# Shaping a minibinder against a Roseovarius DUF6916 protein

Our target was a DUF6916 domain-containing protein from Roseovarius, possibly just one domain of it. The site was a group of strands and their neighbouring loops, faced by helices 2 and 3 of a 74-residue minibinder. Nothing was measured here, as both the structures and the outcomes came from computation.

Target sequence: MKLTAALFEPHVGEDIIVHLDDGTPFPLKLENVNRATGPTAQGPDTDAADCTVFSLGLAGPPQPVIKALTYPMTLPGHDPIHLFISPHAQDDDATYYNIAVT

Starting binder: SLKIMKEKIKAKLKALIEKSSDEDSEEYIQLRKHAKEVLDSVDDVDVDSDNEKYFKFLETIVKNFTFYYDLLQQ

Here is the predicted structure of the unmutated complex.
Amino acid sequence: MKLTAALFEPHVGEDIIVHLDDGTPFPLKLENVNRATGPTAQGPDTDAADCTVFSLGLAGPPQPVIKALTYPMTLPGHDPIHLFISPHAQDDDATYYNIAVT
Amino acid sequence: SLKIMKEKIKAKLKALIEKSSDEDSEEYIQLRKHAKEVLDSVDDVDVDSDNEKYFKFLETIVKNFTFYYDLLQQ
Repeated sequence: MKLTAALFEPHVGEDIIVHLDDGTPFPLKLENVNRATGPTAQGPDTDAADCTVFSLGLAGPPQPVIKALTYPMTLPGHDPIHLFISPHAQDDDATYYNIAVT
Repeated sequence: SLKIMKEKIKAKLKALIEKSSDEDSEEYIQLRKHAKEVLDSVDDVDVDSDNEKYFKFLETIVKNFTFYYDLLQQ
């Protein structure tokens, strides 16, 4: 299945459940979807519904910090997907994660 | 300029791969794997104003990888 930005955009403000290696559900709040463009990085790139190059910004508690790995994650109404999640910033309130889809 | 941006992206990715090359933990293995994937992607993209958003997207990814590398060193 080819992932698109439009799949995630309705869920901004909601939790995505990341399933850790031990089976622990780890909720991360989807804060933003950032669409990108490029001649080779976007499929049918003139159609907003088909944007295939994008990033997700997510927030979790300040601790624990989950390792940068590929995790199964659950998006409501969809089969589990597997995406690489990496922490990219941290403050007193949260650790922030990024998923880049290329 | 975009040419300078492209070359900086490539240089940072190569440096991340090299300085983590002796590390065997899964965190470093995954970092190198994904850095190499981005490095291969950036090589394929022409320096062209139509690609500016794509290079800025990759620059953000490189900043994220650099942050994570620094976190692992703590």

Each step mutated the running best and was compared with it. All mutations were in the binder, and I will mark the target's residues as such.

## Step 1: H34N and F57T

We began with H34, on helix 2, which touched target F84, and F57, on helix 3, which lay against target A36, V53, F54, S55, A100 and T102. With asparagine and threonine in their places, the design was predicted to bind worse and was dropped. It had no reliable placement on the target, so neither mutation could be singled out.

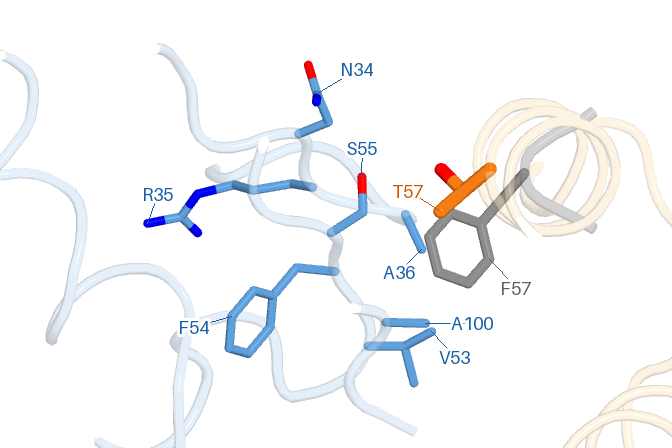
F57T near target A36, V53, F54 and S55, with the old side chain gray, the new one orange and target residues blue. Dashes in these pictures mark polar contacts in a single prediction; a bond that most other predictions lack is treated as absent in the text.

## Step 2: H34N

Next came H34N alone, replacing the ring beside target F84 with a small amide. This was a poorer predicted binder, again without a trustworthy pose. The starting design may have needed that ring contact, and it remained the running best.

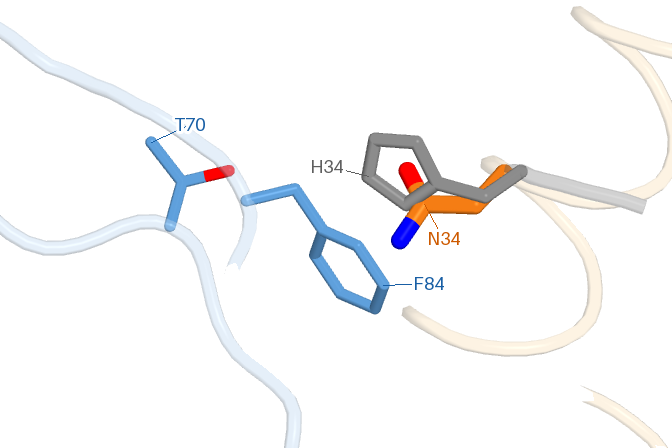
H34N with target T70 and F84.

## Step 3: D22K and F67G

D22 sat in a loop with no lasting target contact, while F67, on helix 3, rested on target P87, H88 and A89. The pair was superior by the score and was kept. K22 stayed clear of the target, and G67 only grazed target H88. Elsewhere Q30 reached target F84, D50 target P39, and K53 target T37, while F57 left target T102. Removing the ring perhaps let the binder settle differently, although the charge reversal could also have mattered.

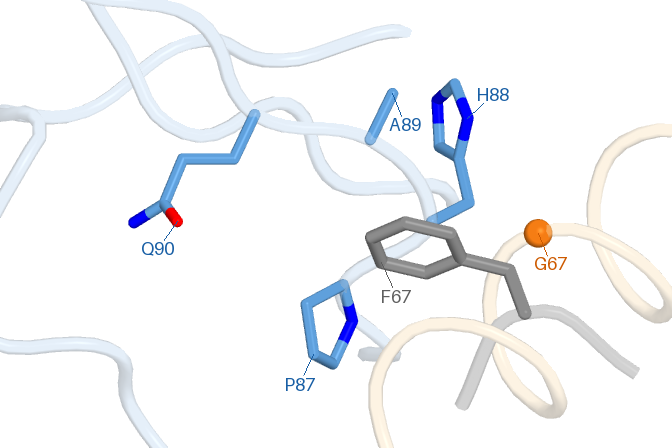
F67G with target P87, H88 and A89.

## Step 4: F57V and T60D

On helix 3, F57 now covered target A36, V53, F54 and S55, and T60 brushed target N34. Mutating both left predicted binding about the same, so neither was kept. V57 touched target N34, R35, A36 and F54, and D60 hydrogen-bonded to target S55. That bond may have offset the smaller side chain at 57.

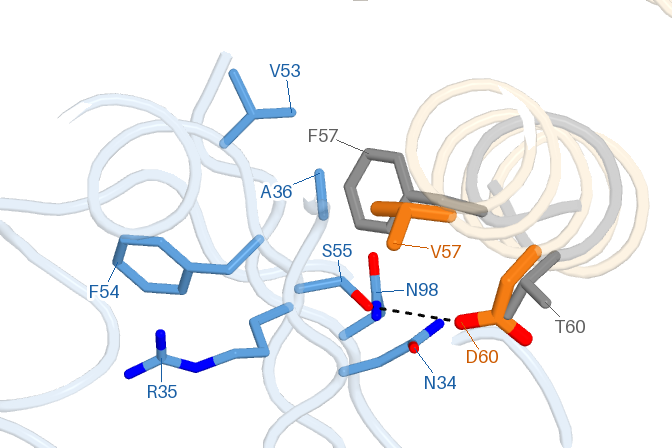
F57V and T60D with target N34, A36, F54 and S55.

## Step 5: F57W

Here F57, on that same patch, became tryptophan. The design was predicted to bind far better and became the running best. W57 retained all four contacts, added target N34 and T102, and hydrogen-bonded to target S55 and the backbone of target N34. A broad ring with a polar NH plausibly suited this partly greasy, partly polar surface.

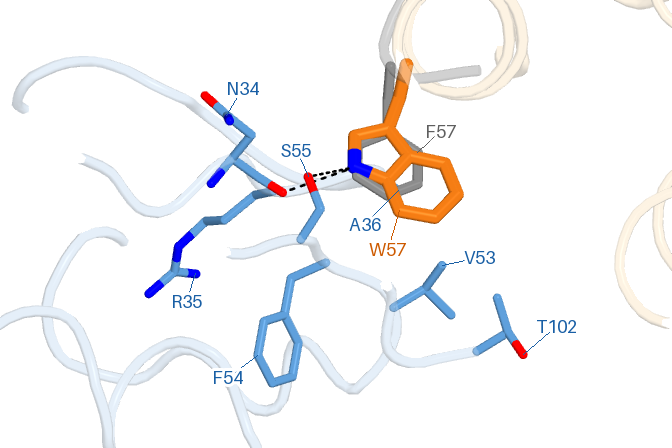
F57W with target N34, V53, F54 and S55.

## Step 6: I61Q

One helical turn along, I61 made only glancing contact with target S55, N98 and A100. Glutamine gave a better predicted binder and was carried forward. Q61 hydrogen-bonded to target S55 and N98, and Y54 gained contact with target V53. The amide probably satisfied polar groups that isoleucine could not.

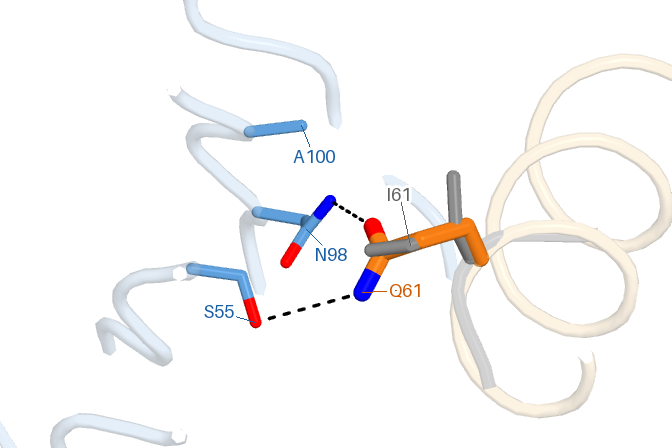
I61Q with target S55, N98 and A100.

## Step 7: H34N and K53A

H34 still touched target F84, and K53, on helix 3, lay along target R35, A36 and T37. This double mutant was far inferior by the score and was discarded. N34 held on to target F84, but A53 reached only target T37, and Y54 lost its backbone hydrogen bond with target A36. A few contacts formed elsewhere, including N51 with target T40. Either mutation could have caused the drop.

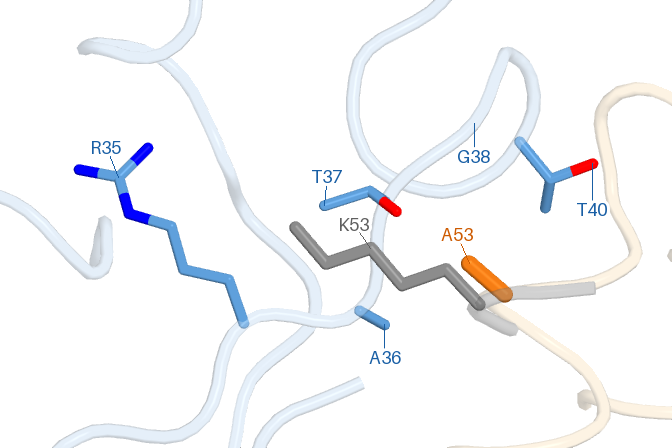
K53A with target R35, A36 and T37.

## Step 8: Y68A

The binder's Y68, on helix 3, leaned on target A68, F84 and S86. Trimming it to alanine was predicted to improve binding, and the mutation stayed. The alanine only skimmed target S86, P87 and H88, but E26 and E27 gained contact with target L69, and E27 with target A68 too. The tyrosine may have been holding helix 2 away from the target.

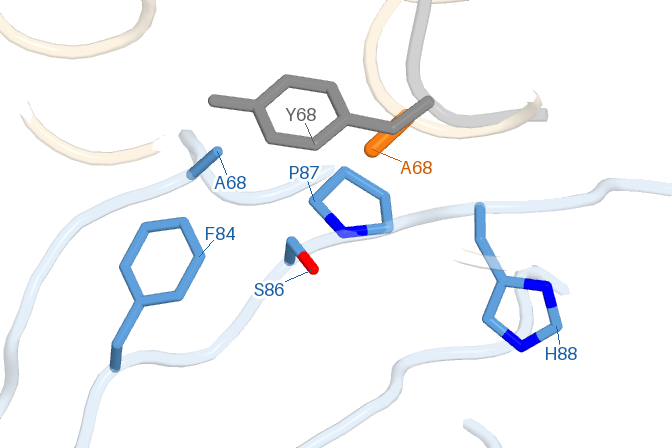
Y68A with target A68, F84, S86 and P87.

## Step 9: K53Q and L71W

K53 ran along target R35 to T37, and L71, late in helix 3, touched target P87 and H88. The score hardly moved, and the running best stood. Q53 hydrogen-bonded to the backbone of target R35 and G38, while W71 met target V65, P87 and Q90. These new contacts brought no net predicted benefit.

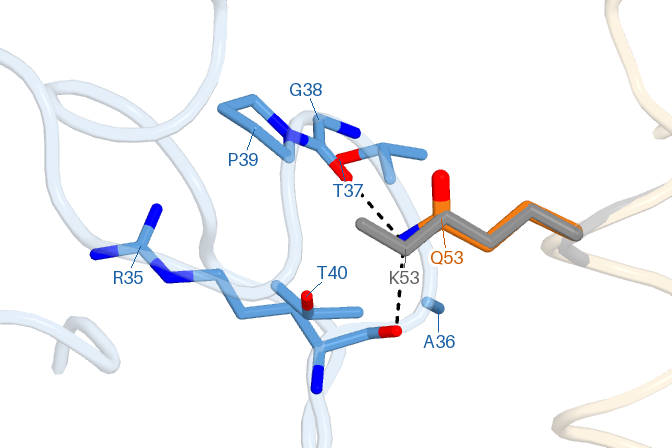
K53Q with target R35, A36, T37 and G38.

## Step 10: L31D

L31, on helix 2, sat against target F84. With aspartate there, the design was predicted to bind worse and was set aside. D31 hydrogen-bonded to target S86, but E27 lost target L69 and Q30 lost a hydrogen bond to target T70. Placing a charge beside an aromatic surface likely cost more than the new bond returned.

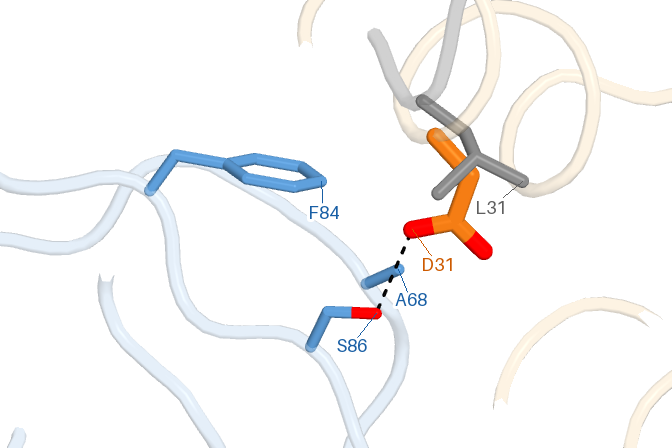
L31D with target A68, F84 and S86.

## Step 11: L31I

The same leucine beside target F84 then became isoleucine. Predicted binding was essentially unchanged, and leucine stayed. I31 touched target A68 instead, and E27 and Q30 suffered the same two losses as with aspartate. That suggested the aspartate's charge, more than those losses, had been the problem.

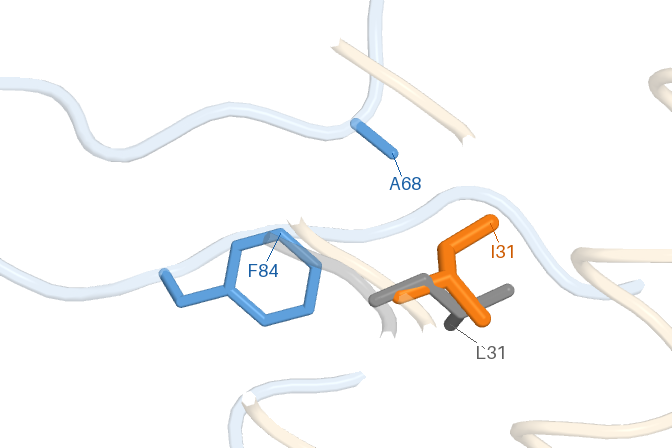
L31I with target A68 and F84.

## Step 12: K53S and W57L

K53 contacted target R35 to T37, while W57 spanned its patch, hydrogen-bonded to target N34 and S55. Shrinking both made a far poorer predicted binder, which was dropped. S53 hydrogen-bonded to target T37, but L57 kept only target A36, V53 and F54, and Y54 lost its backbone bond. Given step 5, I would suspect the missing tryptophan, though this pair did not isolate it.

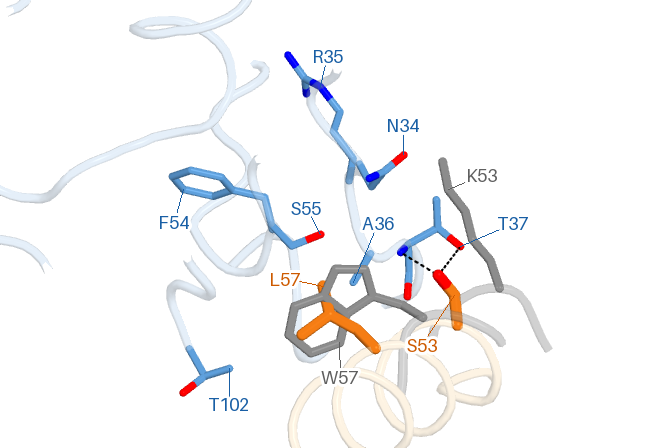
W57L and K53S with target N34, T37, F54 and S55.

## Step 13: Q30E

Q30, on helix 2, touched target L69 and F84 and hydrogen-bonded to both the backbone and side chain of target T70. Glutamate came out level by the score and was not adopted. E30 kept target F84 and the side-chain bond to target T70, which was apparently enough.

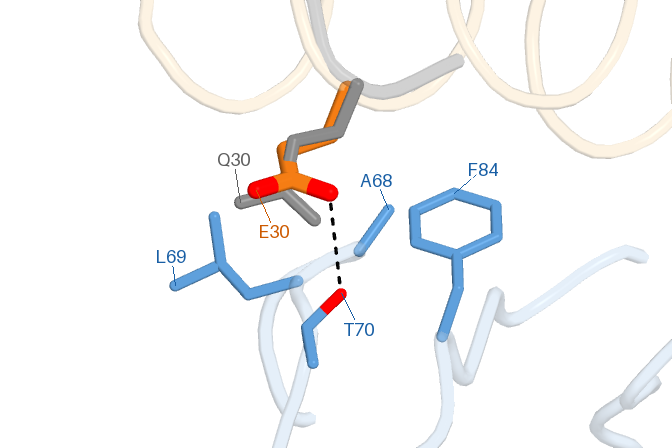
Q30E with target L69, T70 and F84.

## Step 14: Q30E and H34F

Q30E, at the contact with target T70, was now paired with phenylalanine in place of H34, beside target F84. The design was predicted to bind far worse and was not kept. F34 touched target F84 and A100, but E30 made no bond to target T70, and E27 lost target A68 and L69. Since Q30E alone had been neutral, the phenylalanine, by itself or with the glutamate, probably displaced helix 2.

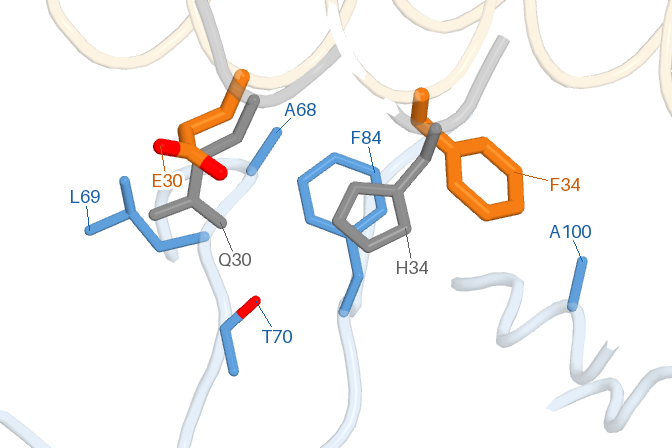
Q30E and H34F with target T70, F84 and A100.

## Step 15: H34N and L71I

H34 was still against target F84, and L71 against target P87 and H88. This pair gave a better predicted binder and became the running best. I71 kept both contacts, while N34 kept target F84 and hydrogen-bonded to the backbone of target A100. E27 also bonded to the backbone of target A68. Designs carrying H34N had lost ground three times before, so its effect may have depended on its surroundings, or L71I may have supplied the gain.

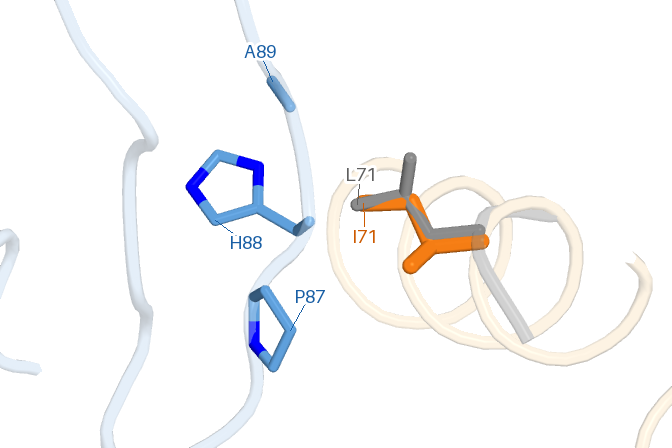
L71I with target P87, H88 and A89.

## Step 16: K53G

K53 now touched target R35 and A36 and hydrogen-bonded to the backbone of target G38. Removing its side chain made little difference to predicted binding, and lysine was retained. G53 just grazed target T37, and the bonds from N34 and Y54 to the target backbone disappeared. New contacts from V45 and N51 to target T40 perhaps compensated.

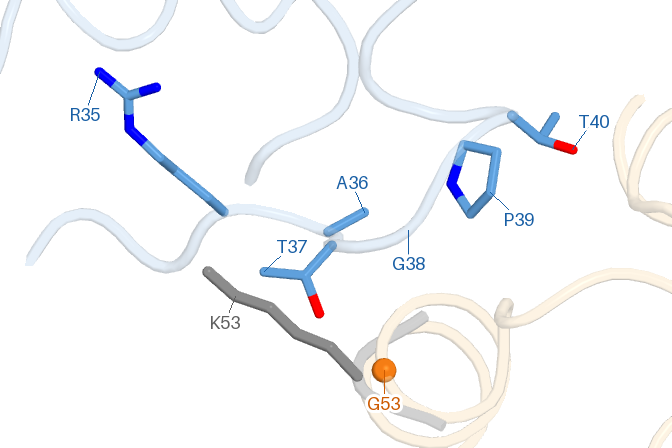
K53G with target R35, A36, T37 and G38.

## The overall best design

The best design came from step 15 and carried D22K, H34N, F57W, I61Q, F67G, Y68A and L71I. It was predicted to bind far better than the start, with a confidently modelled interface.

Final binder: SLKIMKEKIKAKLKALIEKSSKEDSEEYIQLRKNAKEVLDSVDDVDVDSDNEKYFKWLETQVKNFTGAYDILQQ

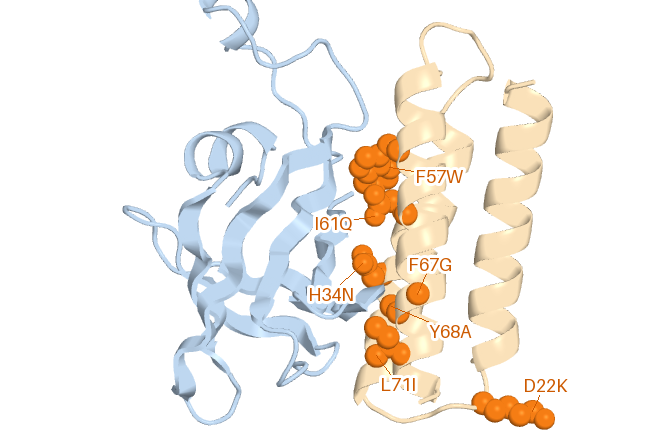
The whole final complex, with the target pale blue, the binder pale orange and side chains that differ from the start as orange spheres.

## What this target wants

Above all, the predictions favored tryptophan at binder position 57, covering target V53 and F54 while hydrogen-bonding to target N34 and S55. Beside it they favored amides, with Q61 bonding to target S55 and N98, and N64, which was never varied, to target H88 and N98. Y54, also untested, lay against the target loop around A36.

Near target P87 and H88, the predictions favored small residues at 68 and probably 67, with a hydrophobic one at 71. On helix 2, they favored leucine or isoleucine at 31 and accepted glutamine or glutamate at 30, facing target T70. Asparagine at 34 appeared in an improvement only late, together with I71, and position 53 could tolerate losing its side chain.

The choices to avoid, by these predictions, were aspartate at 31, phenylalanine at 34 alongside E30, bulky tyrosine at 68, and shrinking 53 and 57 together.